# Redesigning a nanobody against 8-oxo-dGTP diphosphatase

The target was a gammaproteobacterial 8-oxo-dGTP diphosphatase, an enzyme that breaks down an oxidized nucleotide before it can enter DNA. The site was a patch of loops bordered by a helix and strands.

Target sequence: MTKRVHVAVGVIYRQGQFFLTKRLANAHQGGKWEFPGGKVEDNETVHQALHRELQEEIAIDTLAMQPLIEISHDYVDKQVLLEVFLVDQFAGEPTAQEGQQQGWFSADQLSEIDFPKANDAIVAKIIDKGL

Starting nanobody: QVQLVETGGGLVQPGGSLRLSCTASGYTDGIYSMNWVRQAPGKGLEWLSGINTFGDNGYYVDSVKGRFTISRDNAKNTLYLQMNSLQPDDTAVYFCARYGLLGLRGAFVYWGQGTQVTVSS

All structures and binding outcomes here were computed rather than measured. Residues are numbered sequentially along each chain, not by an antibody scheme.

In the starting model, the nanobody's CDR1 and CDR2 loops lay along the target loop from Asp61 to Met65 and reached the helix carrying His47, Gln48 and His51. CDR3 met the target around Asp88 and Gln89. Each trial made one replacement in the working design, meaning the best nanobody so far.

Trial 1. The Asp29→Tyr variant was predicted to be a far worse binder than the starting design and was dropped. This CDR1 aspartate had only grazed target Gln66 and Pro67, and the tyrosine variant could not be placed reliably. Such marginal contacts did not explain so large a loss.

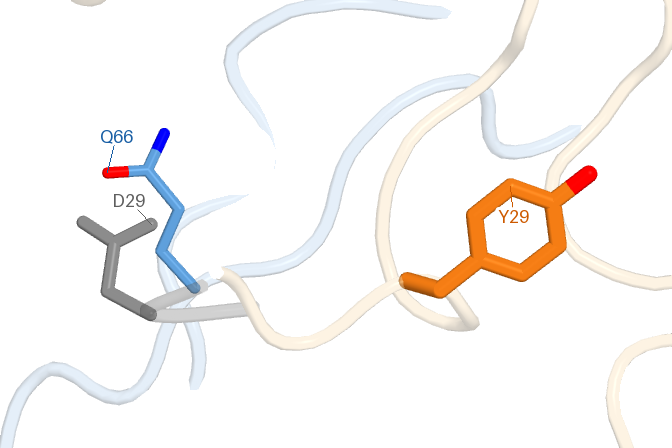
Asp29→Tyr near target Gln66, with the variant laid onto the earlier pose (old side chain gray, new one orange, target residues blue). Each close-up shows one of several predicted models, with close polar atoms joined by dashes; a bond that most other predictions lack is treated as absent in the text.

Trial 2. After Asp56→Asn, the modelled interface was plausibly less stable, so aspartate stayed. In CDR2 it had hydrogen-bonded to target His51 and Gln55, despite lying near the negative charge of target Asp61. Asparagine merely brushed His51, and binder Thr53 also lost its bond to His51 and its packing against target Thr62. Those interactions apparently mattered more than relief from charge repulsion.

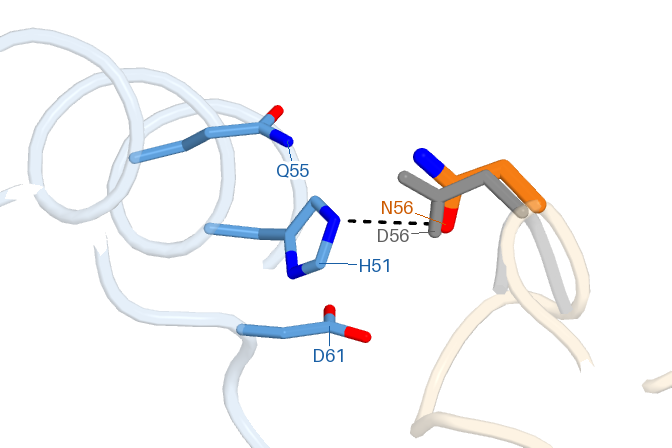
Asp56→Asn with target His51, Gln55 and Asp61.

Trial 3. When Tyr32→Asp was introduced, the predicted complex was far weaker, and the replacement was discarded. The CDR1 tyrosine had rested against target Ala64 and Gln66, whereas the variant had no dependable placement. A short, charged side chain is costly to take out of water and probably made a poor substitute for the ring.

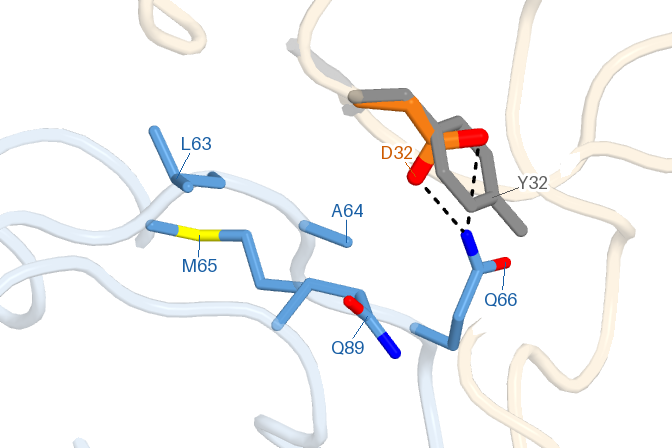
Tyr32→Asp with target Leu63, Ala64, Met65, Gln66 and Gln89.

Trial 4. The model suggested that Tyr32→Val left affinity lower than before, so tyrosine remained. Valine still packed against target Ala64 but no longer against Gln66. New contacts, from binder Gly100 to target Gln89 and from binder Leu101 to Gln66, did not make up the difference. The loss was milder than with aspartate, suggesting that this position benefited from both nonpolar surface and reach.

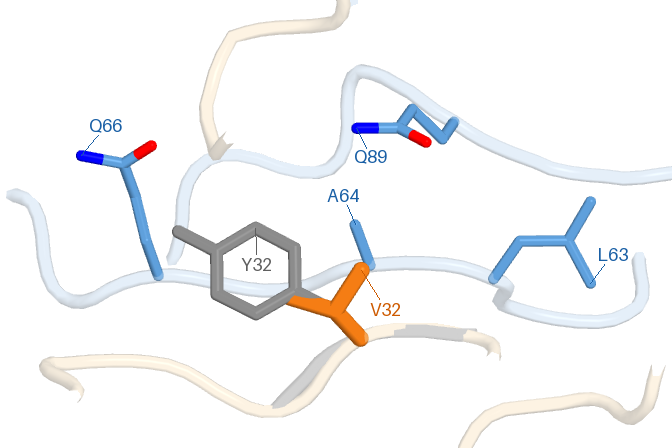
Tyr32→Val with target Leu63, Ala64, Gln66 and Gln89.

Trial 5. The Phe54→Val variant was predicted to be a better binder and became the working design. In CDR2, phenylalanine had leaned on the target helix at His47, Gln48 and His51, and valine kept only the Gln48 and His51 contacts. Binder Thr53 gained packing against target Met65, and the backbone of binder Gly100 bonded to target Gln89. Meanwhile, hydrogen bonds from Thr53 to His51 and from binder Asp56 to target Gln55 disappeared, as did packing between binder Asn57 and target Asp61. The smaller side chain may have let the loops settle into a better overall fit.

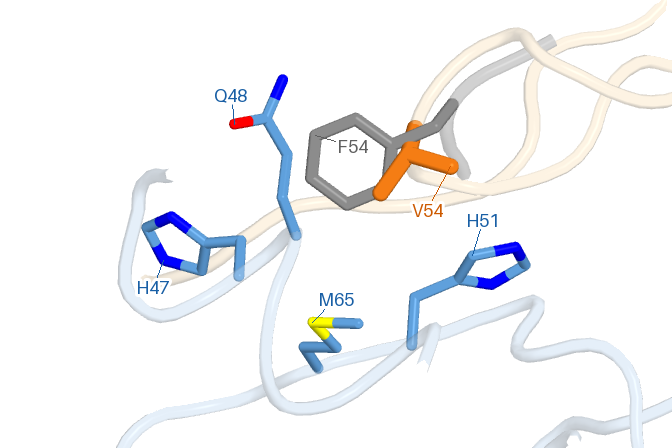
Phe54→Val with target His47, Gln48, His51 and Met65.

Trial 6. After Ser33→Arg, the interface was expected to be far less stable, and serine was retained. This CDR1 residue had sat against target Leu63, hydrogen-bonding to its backbone through both main chain and side chain. The variant's placement was too uncertain to interpret, but arginine may have been too bulky for so close an approach.

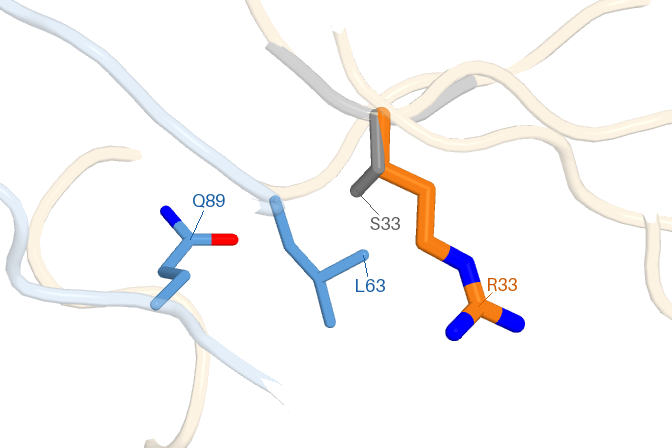
Ser33→Arg with target Leu63 and Gln89.

Trial 7. With Tyr59→Val, the computed complex was about as tight as before, and the working design was unchanged. The CDR2 tyrosine's hydrogen bond to target Asp61 vanished, and valine found no lasting partner. Binder Tyr32 gained packing against target Gln66, while binder Ser33, Thr53 and Asp56 lost some contact with target Leu63, Met65 and His51, respectively. The tyrosine seemed dispensable, perhaps because other CDR2 residues also engaged Asp61.

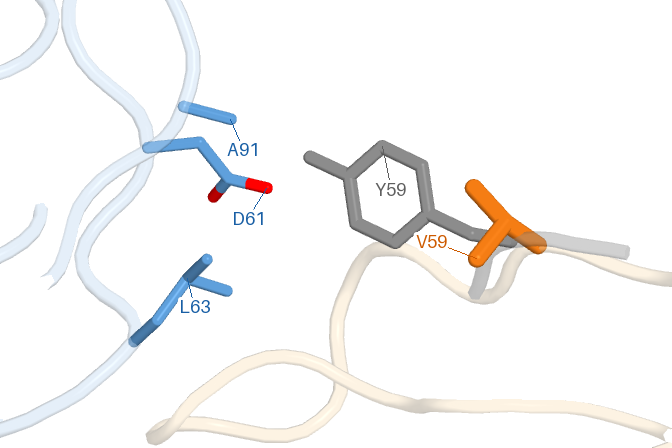
Tyr59→Val with target Asp61, Leu63 and Ala91.

Trial 8. The Leu101→Ser variant was a better binder in the model and was carried forward. The CDR3 leucine had only skimmed target Gln66 and Asp88. Serine touched these and Gln89 just as lightly, while binder Tyr99 stopped packing against Gln89. The contacts did not account for the gain, though a small polar residue may have suited these polar neighbours better.

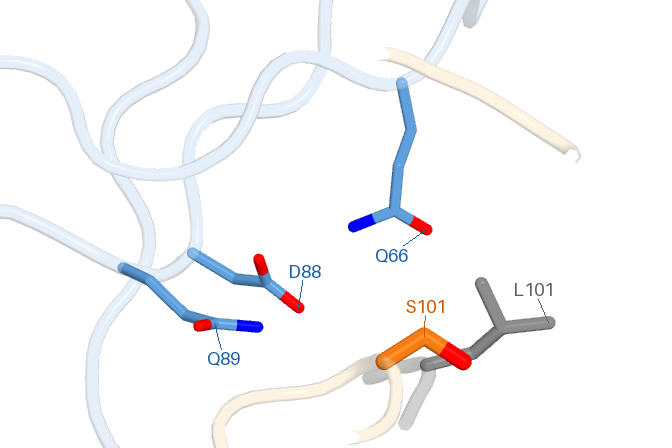
Leu101→Ser with target Gln66, Asp88 and Gln89.

Trial 9. After Ile31→Gln, the predicted interface was far less stable, so isoleucine stayed. Glutamine preserved this CDR1 position's packing against target His47 and its backbone bond with target Met65. It even reached target Pro67, and binder Tyr99 regained its contact with target Gln89. The loss was not evident from the contacts, but partly burying a polar amide in place of a hydrocarbon could have been costly.

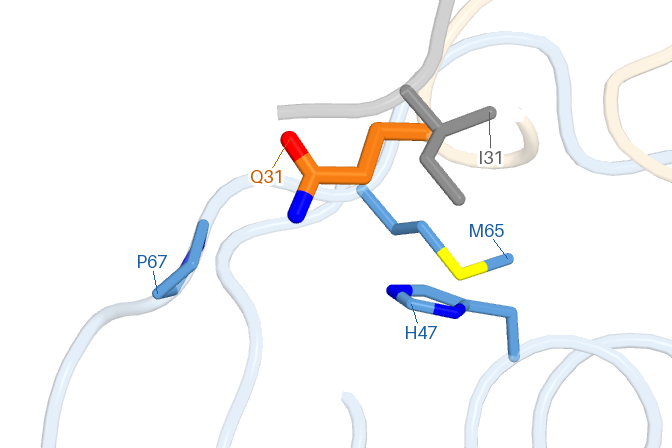
Ile31→Gln with target His47, Met65 and Pro67.

Trial 10. When Ser33→Phe was introduced, the modelled complex was far weaker, and the variant was set aside. Like serine, phenylalanine packed against target Leu63 and paired with its backbone, so no missing contact explained the result. Together with the arginine trial, it suggested that there was little room for a large side chain here.

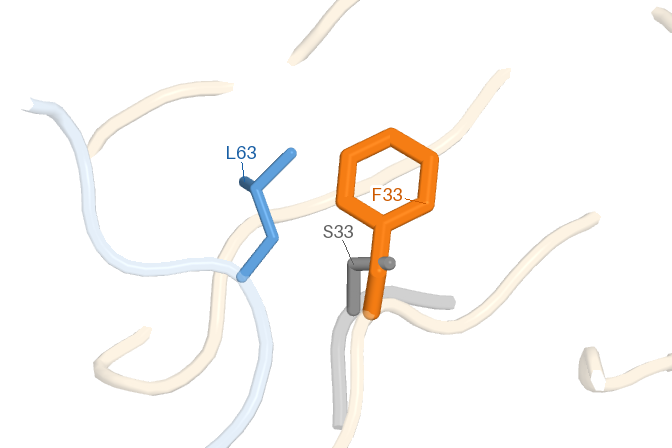
Ser33→Phe with target Leu63.

Trial 11. The model suggested that Thr53→Ile raised affinity, and the replacement joined the working design. Threonine's hydroxyl had bonded to the backbone of target Thr62. Isoleucine gave that up but kept the backbone-to-backbone bond and the packing along target Thr62, Leu63, Ala64 and Met65. Nearby in CDR2, Asp56 stopped packing against target His51. A larger nonpolar side chain probably fitted this stretch of loop well enough to outweigh the lost hydrogen bond.

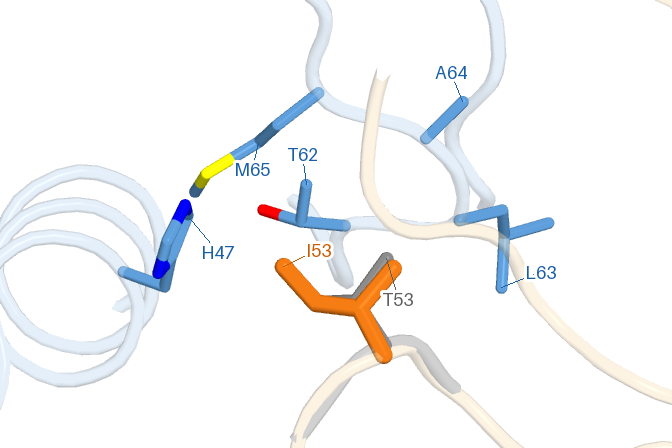
Thr53→Ile with target His47, Thr62, Leu63, Ala64 and Met65.

Trial 12. The Asn57→Lys variant was predicted to bind about as well as the working design and was not adopted. The CDR2 asparagine had hydrogen-bonded to target Asp61, whereas lysine made only glancing contact. No salt bridge appeared, although general attraction between the opposite charges may have offset the missing bond.

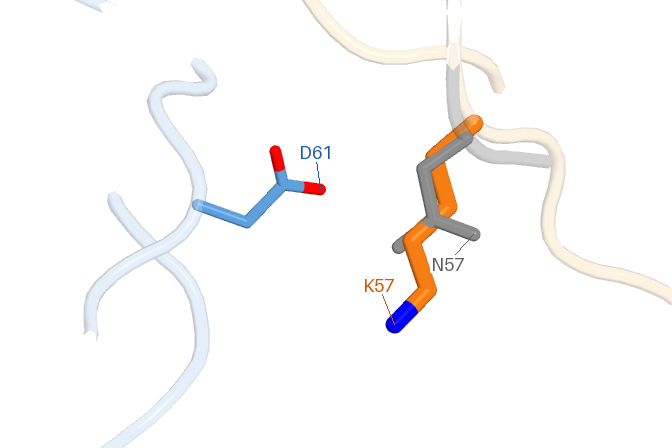
Asn57→Lys with target Asp61.

Trial 13. After Asp29→Pro, the computed interface was far less stable, and aspartate was kept. Its light touch on target Gln66 and Pro67 gave way to no consistent contact. Binder Tyr32 and Ile53 lost packing against target Gln66 and Ala64, respectively, and binder Asp56 lost its hydrogen bond to target His51. In exchange, binder Ile31 and Tyr99 gained packing against target Met65 and Gln89. Proline restricts the backbone, so it may have reshaped CDR1 and shifted the whole fit. Given the tyrosine result too, aspartate may have been supporting the loop's shape.

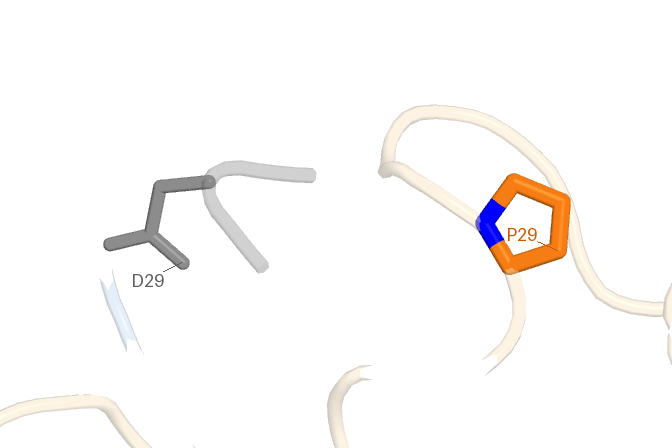
Asp29→Pro, with the old binder laid onto the new pose and no target residue close enough to draw.

Trial 14. With Arg105→Gln, the predicted complex was essentially no different in strength, so arginine remained. This CDR3 residue had only brushed target Gln15, and glutamine made no persistent contact. The position appeared to be peripheral.

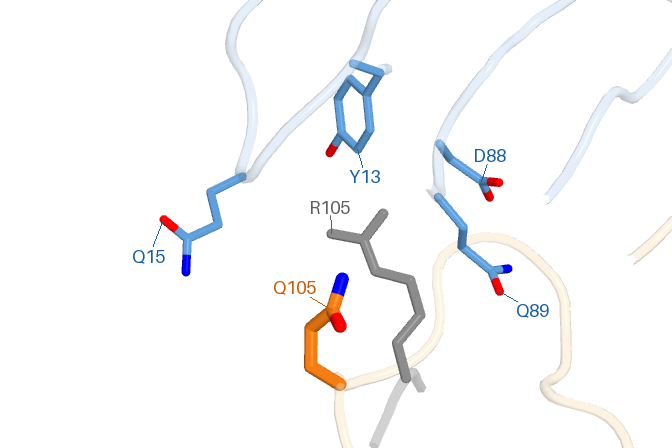
Arg105→Gln with target Tyr13, Gln15, Asp88 and Gln89.

Trial 15. The model suggested that Val54→Asp lowered affinity, and valine stayed. Aspartate kept the packing against target His51 but lost that against Gln48. Since valine had also outperformed phenylalanine, this face of the helix seemed to prefer a side chain that was both compact and nonpolar.

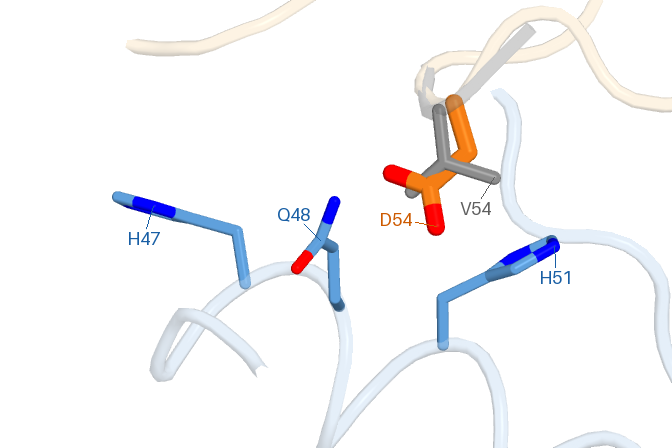
Val54→Asp with target His47, Gln48 and His51.

Trial 16. The Ser33→Gly variant was predicted to be about as good a binder as the working design, which kept its serine. Glycine lost the packing against target Leu63 but preserved the backbone hydrogen bond. After the results with arginine and phenylalanine, this suggested that small size mattered more here than serine's hydroxyl.

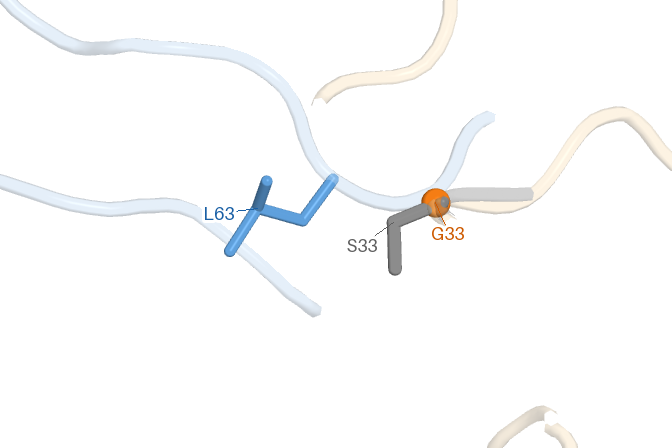
Ser33→Gly with target Leu63.

The best design overall carried Phe54→Val/Leu101→Ser/Thr53→Ile. It was predicted to bind far better than the starting nanobody, and its interface was modelled with confidence.

Final nanobody: QVQLVETGGGLVQPGGSLRLSCTASGYTDGIYSMNWVRQAPGKGLEWLSGINIVGDNGYYVDSVKGRFTISRDNAKNTLYLQMNSLQPDDTAVYFCARYGSLGLRGAFVYWGQGTQVTVSS

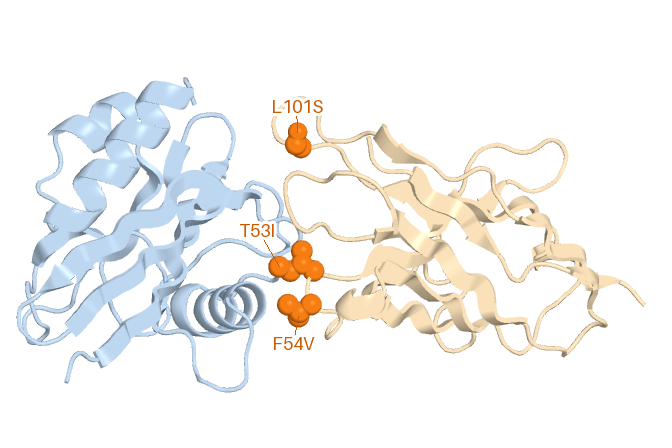
The whole final complex, with the target pale blue, the binder pale orange and the side chains that differ from the start as orange spheres.

For this target, the predictions favored a binder whose backbone paired with the target loop, through binder Ile31 to Met65, Ser33 to Leu63 and Ile53 to Thr62. Around those bonds, they preferred nonpolar side chains at binder positions 31 and 53, tyrosine at 32, a very small residue at 33 and a compact nonpolar one at 54. Aspartate was preferred to asparagine at 56, facing target His51, and serine to leucine at 101.

Binder Asn52 also bonded to target Asp61, while CDR3 Gly100 met target Gln89 and Leu102 met target Tyr13 and Asp88, though these binder positions were never varied. Positions 57, 59 and 105 tolerated the replacements tried. The predictions argued against bulk at 33, a polar amide at 31, shorter side chains at 32, a negative charge at 32 or 54, and tyrosine or proline in place of Asp29, however little that residue touched the target.